# Nanobody variants against a bacterial glycosyltransferase

The target is a bacterial glycosyltransferase.

Target sequence: MNKDVIKVFIGYDPVESIAWHAMTSSIYEKSTRPVAIIPVNIRNLKGIFTRDRDPKQSNEFSITRFLVPYLCGYEGFAIFFDCDMLLRVDIAEIFDVLDQQPKKALYVVKHTYEPRNDIKYLNTVQYKYPRKNWSSVVLWDCGHKKNHILTSDFVNHASPMDLHRFTWLDDDEIGELDVRWNWLVGEYDSPPNDVKNIHWTVGGPYFDEYKNSDFSDEWFSQKDRFNFCQQRPKS

Starting nanobody, numbered sequentially like the target: QLQLVESGGGLVQAGGSMRLSCAASGTIDLLDMGWHRQAPGKQRELVAKILLSYELYDDSVKGRFTISRDNTKNTVYLQMNSLKVEDTAVYYCAATEAGPGSKTYWGQGTQVTVSS

Structure prediction before any mutation:
Amino acid sequence: MNKDVIKVFIGYDPVESIAWHAMTSSIYEKSTRPVAIIPVNIRNLKGIFTRDRDPKQSNEFSITRFLVPYLCGYEGFAIFFDCDMLLRVDIAEIFDVLDQQPKKALYVVKHTYEPRNDIKYLNTVQYKYPRKNWSSVVLWDCGHKKNHILTSDFVNHASPMDLHRFTWLDDDEIGELDVRWNWLVGEYDSPPNDVKNIHWTVGGPYFDEYKNSDFSDEWFSQKDRFNFCQQRPKS
Amino acid sequence: QLQLVESGGGLVQAGGSMRLSCAASGTIDLLDMGWHRQAPGKQRELVAKILLSYELYDDSVKGRFTISRDNTKNTVYLQMNSLKVEDTAVYYCAATEAGPGSKTYWGQGTQVTVSS
């Protein structure tokens, strides 16, 4: 794939299919570069992903998101997003982090919110990293040698904790994205005006229970734009 | 060119225990490390493997054998408990690189003989 093309993988789950399409639309409308947008859909991974679904998984792409380096042939950069998101900026801006933090295996927003108390005892030295929502936005260096461990066999058998906590990497090999790249609606209050990527982590605006969430008007505006079809004028 | 050297084999009574070691000439942190065995007249078969925290065991050894690794010593171990005569074999250490162009490296083997 040409180095100028940005590879984007978006988790797909049929129970919220509309979210995948809205996120996709938000990306290609704003990109200054060509994008290749690929659903991470378990139905397209026959023979690659064979793991039985754990009933505790919140979605169908909880584990398959870790196949991105494998799917890219362990070359170049790629970006993974959950589907319950909306991008507000040019996706190419995510690469600005590479100038400040070169040679990381991947880059994530290092969220520190923890539902309940075990994290509140952590200081600057964290022996217990829940790392909740770290894997919902990932800028991958697919060619990084440590990411070679993410073979089809390994992803099919690894513990979810090993995957979601990035245990194959040292802490200094995990880069950090600004929180604006993964703003958690329903967990964070008082959003800055310049949020780059909105994440309805507790439930997207397309669910009745969440239709009045922060930024919901932007989501519905995006839906209207991709639902558009120029009609022939009536005579 | 990774080299693997097994040690710890020998003669042991049925019901006994033995620990095999495999010392590697280089870093094993992200290698798929495994033990295979070959009994006389039989094909070499996987006994156990370990990659990061993922461990896999042949059904015939589950609950009796434990694979482990010490990355600071570049060494992998096989703890064999409740040994049976049918565990008699040459045991081989194997290391497999993950990713494109993967290679498997083998040790020379160490004999384990379980006497009744």

Every structure and change in binding described here is a prediction, not a measurement.

## CDR2 and positions outside the contact surface

What happens if the binder's leucine 51, in CDR2, changes to glutamine? The substitution is predicted to strengthen binding, and it is kept. Gln51 rests against the target's Ile149 and Phe154, as leucine does, while the binder's Leu30 gains a contact with Ile149. A polar tip may suit the edge of this hydrophobic patch, though the contacts do not establish that.

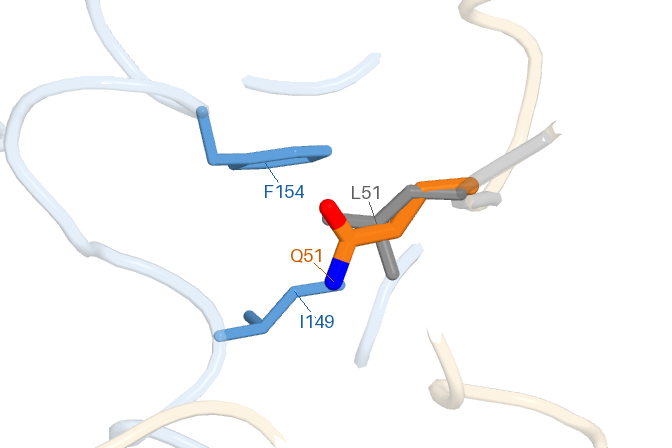
Leucine 51 (gray) to glutamine (orange), with the target's Ile149 and Phe154 in blue. Here and below, any dashes link polar atoms that lie close in one sampled model; the text counts only contacts that most of the models share.

What about leucine 56 to lysine together with serine 102 to glycine? This variant is predicted to bind better and becomes the best design so far. Neither position holds a steady contact with the target, before or after, but the binder's Tyr54 gains a hydrogen bond to the target's His157. The effect seems indirect, and neither substitution can be credited alone.

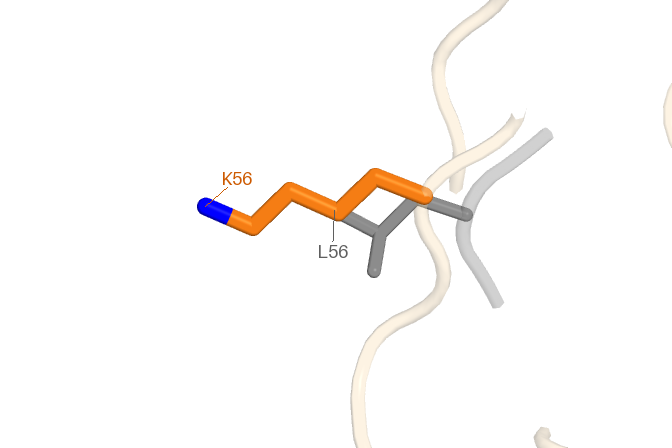
Leucine 56 to lysine, with no target residue near enough to draw.

How does the design respond to changing tyrosine 54 to asparagine? It is predicted to bind far worse, so tyrosine stays. Tyr54 hydrogen-bonds to the target's Asp153 and His157 and lies against Phe154 and His157. Asparagine touches His157 and Ala158 and bonds to the backbone of Ser159, apparently a poor exchange for the ring and its hydroxyl.

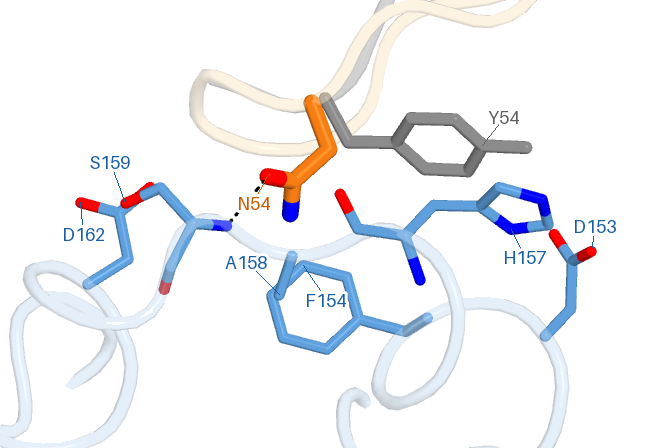
Tyrosine 54 to asparagine, with the target's Asp153, Phe154, His157, Ala158 and Ser159.

## The salt bridge and CDR3

Suppose the next step changes lysine 49 to asparagine: what follows? Predicted binding weakens sharply, and lysine is retained. Lys49 forms a salt bridge with the target's Asp153, whereas the shorter, neutral asparagine finds no lasting partner. The binder also loses the hydrogen bond from Tyr54 to His157 and the contacts of Ala98 and Pro100 with His148, suggesting that the bridge helps position both loops.

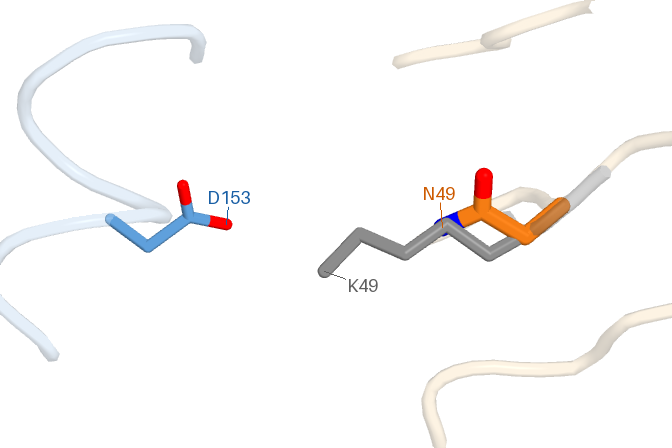
Lysine 49 to asparagine, with the target's Asp153.

And lysine 49 to histidine, combined with proline 100 to valine? The pair is predicted to bind far worse than the best design so far and is dropped. Histidine, shorter and usually uncharged, makes no bridge to the target's Asp153, and valine gives up proline's contacts with Tyr74 and His148. The binder's Ser53 and Ala98 pick up contacts elsewhere while others vanish. With two substitutions, the loss cannot be apportioned.

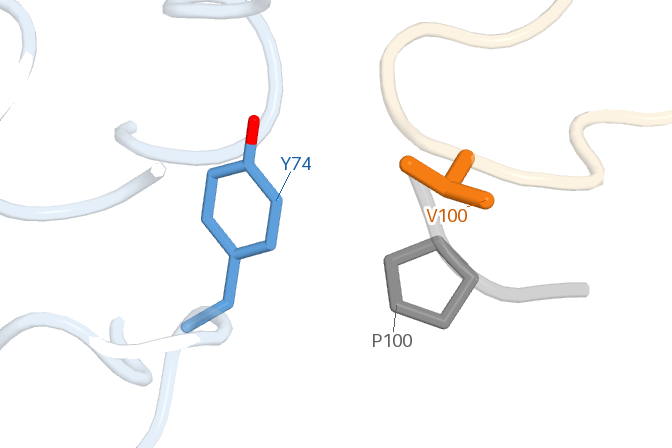
Proline 100 to valine near the target's Tyr74, with the old binder laid onto the new pose.

## CDR2 around the target's Phe154

What comes of changing glutamine 51 to tyrosine and leucine 52 to histidine? Together they are predicted to weaken binding greatly, and neither is kept. Beforehand, Gln51 meets the target's Ile149 and Phe154, while Leu52 nestles among Phe154, Asp162, Thr167 and Trp168. The variant cannot be placed reliably on the target, so crowding by the two rings is only a guess.

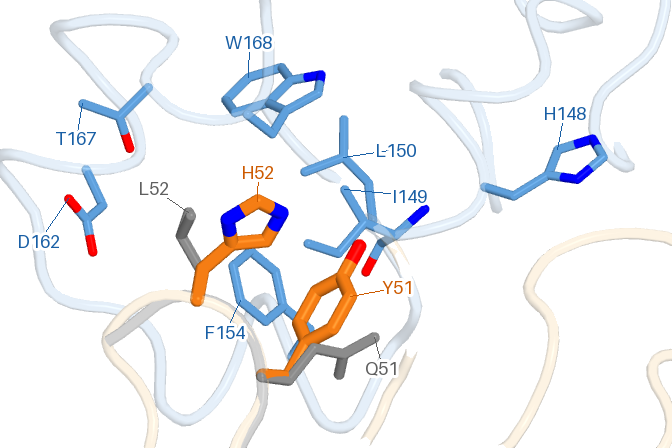
Glutamine 51 to tyrosine and leucine 52 to histidine, laid onto the earlier pose beside the target's Ile149, Phe154, Asp162 and Trp168.

Where does tyrosine 54 to glutamine lead? Binding is predicted to be much weaker, so the best design so far stands. Glutamine still leans on the target's His157, but lacks tyrosine's contact with Phe154 and its hydrogen bonds to Asp153 and His157. Since both amides fare poorly, this site probably favors the breadth and reach of the aromatic side chain.

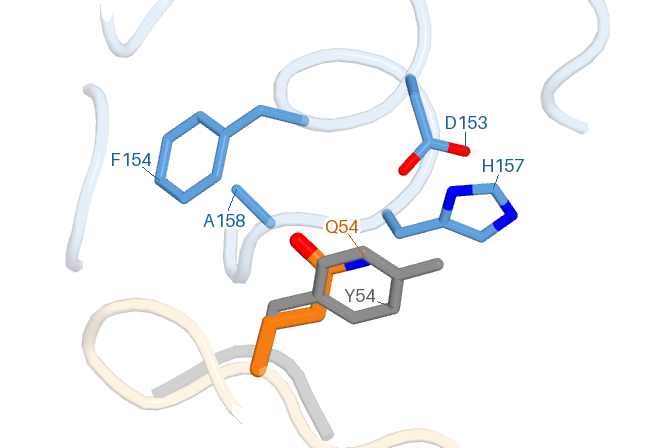
Tyrosine 54 to glutamine, with the target's Asp153, Phe154, His157 and Ala158.

## The loops facing the target's His148 and Ile149

What does removing a methyl group do, as in alanine 98 to glycine in CDR3? It is predicted to strengthen binding, and Gly98 is carried forward. Alanine sits against the target's His148, while glycine only grazes His148 and Thr151. The binder also loses Leu52's contact with Thr167 and Tyr54's hydrogen bond to His157. These contacts do not explain the gain; perhaps glycine lets the loop adopt a less strained shape.

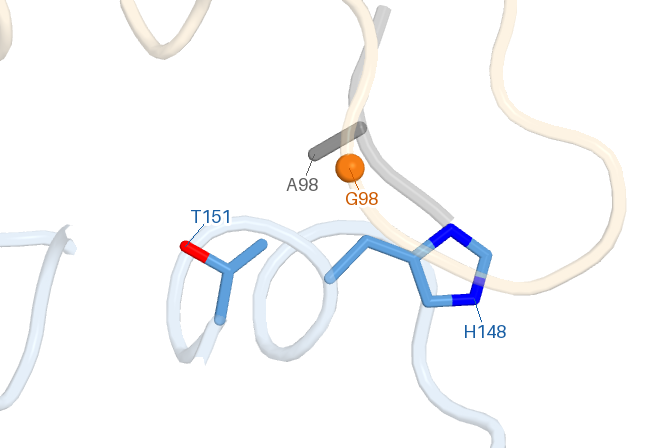
Alanine 98 to glycine, with the target's His148 and Thr151.

How does glutamine 51 to methionine compare? The variant is predicted to bind worse, and glutamine remains. Methionine keeps the contact with the target's Phe154 but trades Ile149 for Asp153, setting a nonpolar side chain beside a charge. Leucine also ranks below glutamine, which supports the idea that a polar end helps here.

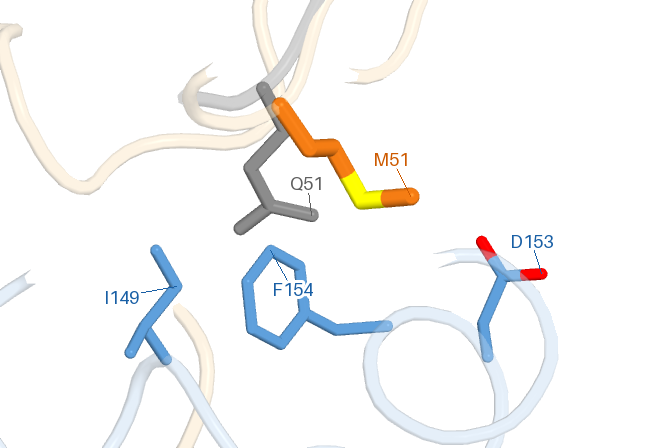
Glutamine 51 to methionine, with the target's Ile149, Asp153 and Phe154.

What if CDR3 gains a small side chain, through glycine 99 to serine? This step is predicted to weaken binding greatly and is set aside. Gly99 only brushes the target's Tyr74, His148 and Thr151. Serine presses against His148, and the binder's Pro100 loses its own contact with that residue, so even a small addition may displace a neighbor.

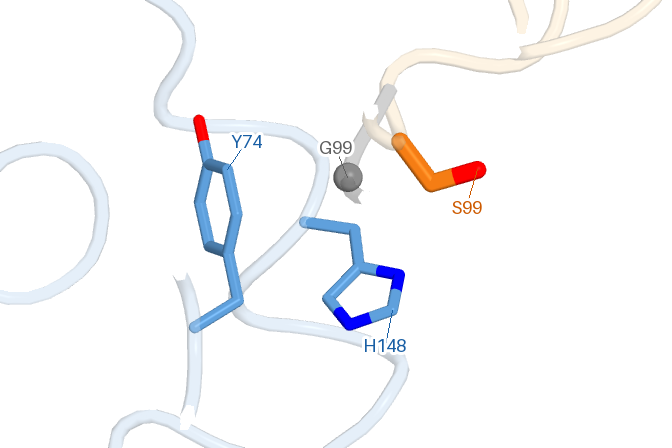
Glycine 99 to serine, with the target's Tyr74 and His148.

Which way does binding move with leucine 30 to tryptophan, in CDR1, plus proline 100 to methionine? It is predicted to become far weaker, and both are discarded. Leu30 touches the target's Lys146, Ile149 and Trp168, whereas tryptophan meets Lys145 and Lys146, leaving the hydrophobic pair behind. Methionine merely skims Tyr74, where proline engages both Tyr74 and His148. Either loss could matter, and hydrogen bonds gained from the binder's Tyr54 to His157 and from its Gly98 backbone to His148 apparently do not compensate.

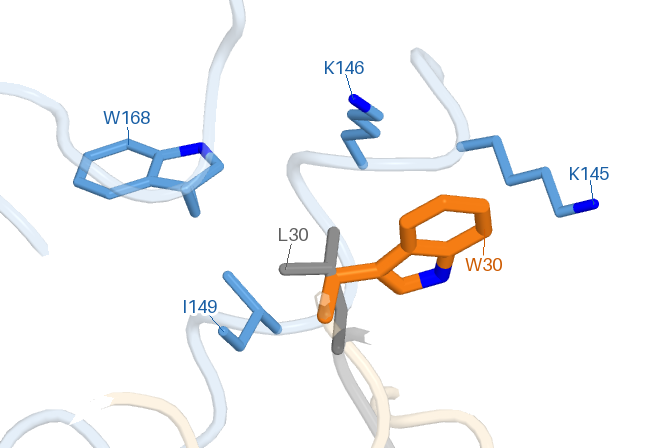
Leucine 30 to tryptophan, with the target's Lys145, Lys146, Ile149 and Trp168.

## CDR2 and the target's polar side chains

What would you expect from leucine 52 to tyrosine along with glycine 102 to serine? The design is predicted to bind far worse, so neither is adopted. Tyrosine retains leucine's contacts with the target's Ile149, Phe154 and Asp162 and adds hydrogen bonds to Thr167, but loses Trp168. The binder's Gln51 also parts from Ile149. The larger ring may fit poorly, although restoring Ser102 could contribute even without a steady target contact.

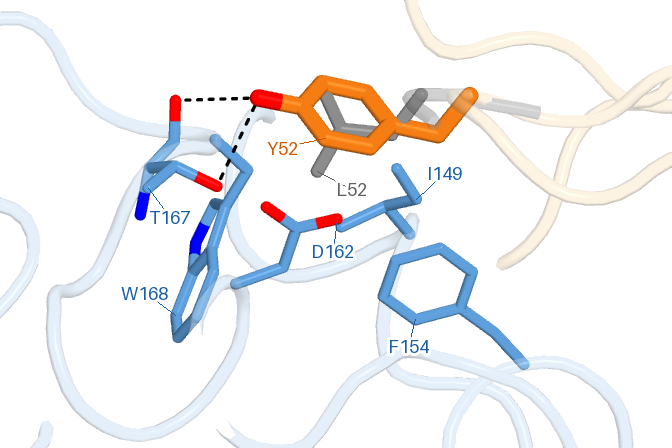
Leucine 52 to tyrosine, with the target's Ile149, Phe154, Asp162, Thr167 and Trp168.

How does lysine 49 to tyrosine fare? Much weaker binding is predicted, and Lys49 stays. The salt bridge gives way to glancing contact with the target's Asp153 and His157. Asparagine, histidine and tyrosine all lose this bridge, which points to a need for positive charge on a long side chain.

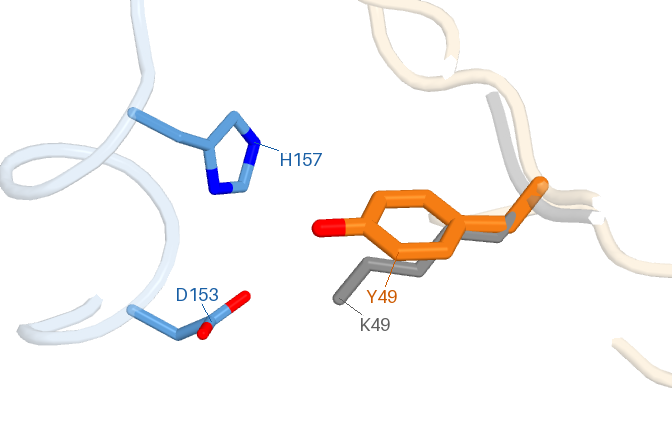
Lysine 49 to tyrosine, with the target's Asp153 and His157.

What, then, of adding a charge with serine 53 to arginine? The substitution is predicted to weaken binding and is not kept. Serine's hydrogen bond to the target's Asp162 becomes a salt bridge, but the binder's Leu52 loses touch with Trp168. Accommodating the long arginine may cost more in nearby packing than the charge pair returns.

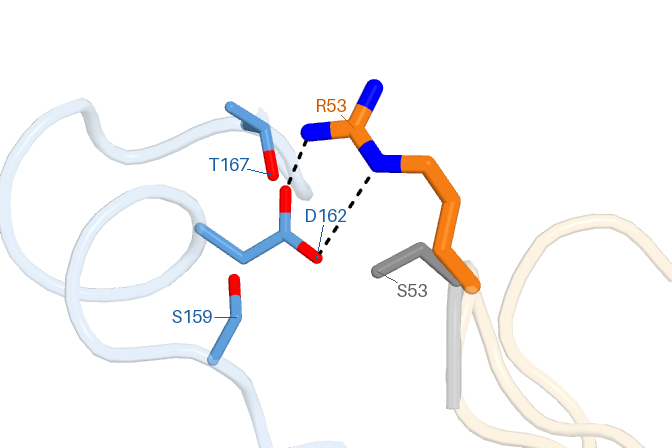
Serine 53 to arginine, with the target's Ser159, Asp162 and Thr167.

And if the step pairs serine 53 to asparagine with tyrosine 54 to asparagine? The variant is predicted to bind far worse, leaving the best design so far unchanged. Position 53 still hydrogen-bonds to the target's Asp162 and position 54 still meets His157, so the contacts reveal little. Asn54 alone is costly in an earlier design and may suffice to explain this; the part played by Asn53 is unknown.

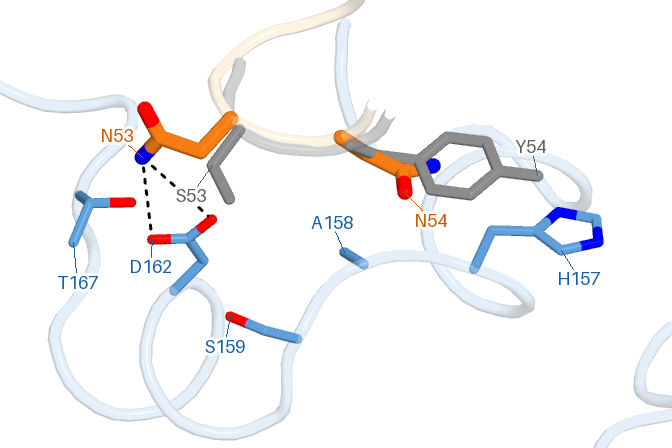
Serine 53 and tyrosine 54 each to asparagine, with the target's His157, Ala158, Ser159 and Asp162.

What does glutamine 51 to tyrosine do by itself? It is predicted to weaken binding greatly, and glutamine is retained. Tyrosine preserves the contacts with the target's Ile149 and Phe154 and even adds a hydrogen bond to Thr151, so the contacts do not account for the loss. The rigid ring may be too bulky to sit there comfortably.

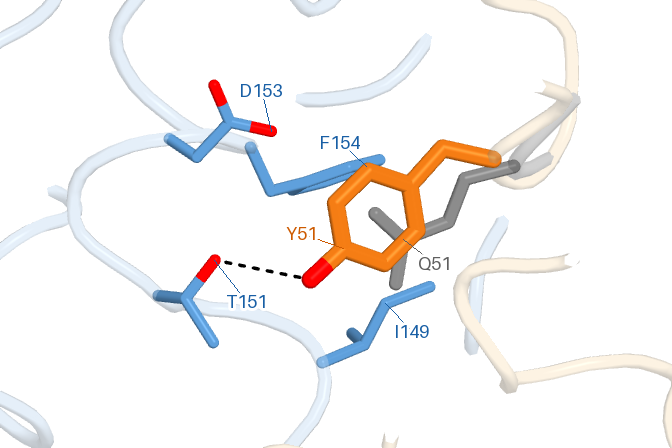
Glutamine 51 to tyrosine, with the target's Ile149, Thr151, Asp153 and Phe154.

## The CDR3 glycines

What results from glycine 98 to serine together with glycine 99 to threonine? The pair is predicted to bind far worse, and both glycines stay. Their light contacts give way to firmer ones, Ser98 against the target's Ile149 and Thr99 against His148, and the binder's Asp32 no longer sits near the like-charged Asp153. These changes look helpful, so the cost may lie in loop shape, consistent with the single substitutions at both positions.

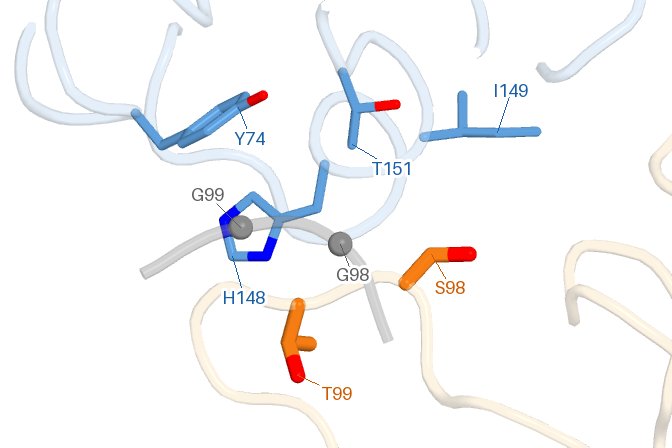
Glycine 98 to serine and glycine 99 to threonine, with the target's Tyr74, His148, Ile149 and Thr151.

## The whole interface

The best design overall carries leucine 51 to glutamine, leucine 56 to lysine, alanine 98 to glycine and serine 102 to glycine. It is predicted to bind far better than the start, with a confidently modelled interface.

Final sequence: QLQLVESGGGLVQAGGSMRLSCAASGTIDLLDMGWHRQAPGKQRELVAKIQLSYEKYDDSVKGRFTISRDNTKNTVYLQMNSLKVEDTAVYYCAATEGGPGGKTYWGQGTQVTVSS

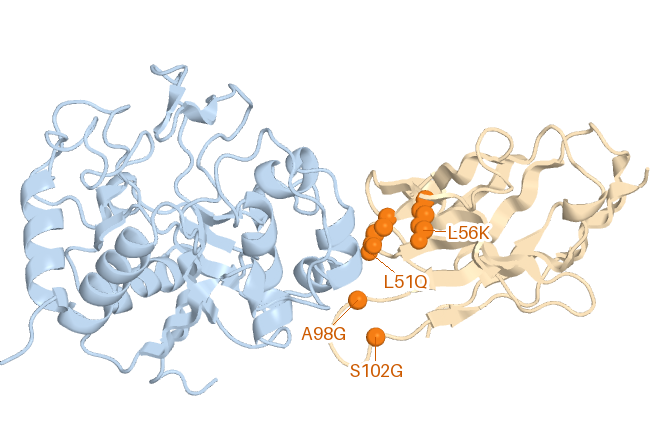
The final complex, with the target pale blue, the binder pale orange and side chains that differ from the start as orange spheres.

So what does this target want from a binder? In CDR2, the predictions favor a long, positive Lys49 opposite the target's Asp153, a slender, polar Gln51 beside Ile149 and Phe154, and a hydrophobic Leu52 reaching Trp168. They also favor a small Ser53 bonding to Asp162 and an aromatic Tyr54 against His157. In CDR3, they prefer glycine at 98 and 99. The binder's Leu30 and Pro100 supply further nonpolar contact, with Ile149 and Trp168 and with Tyr74 and His148 respectively. The evidence for those two, as for Leu52, Lys56 and Gly102, comes only from paired substitutions.

The predictions argue against removing the charge at 49, replacing the ring at 54 with an amide, or adding bulk at 51, 53, 98 or 99, even when that bulk brings a new hydrogen bond or salt bridge.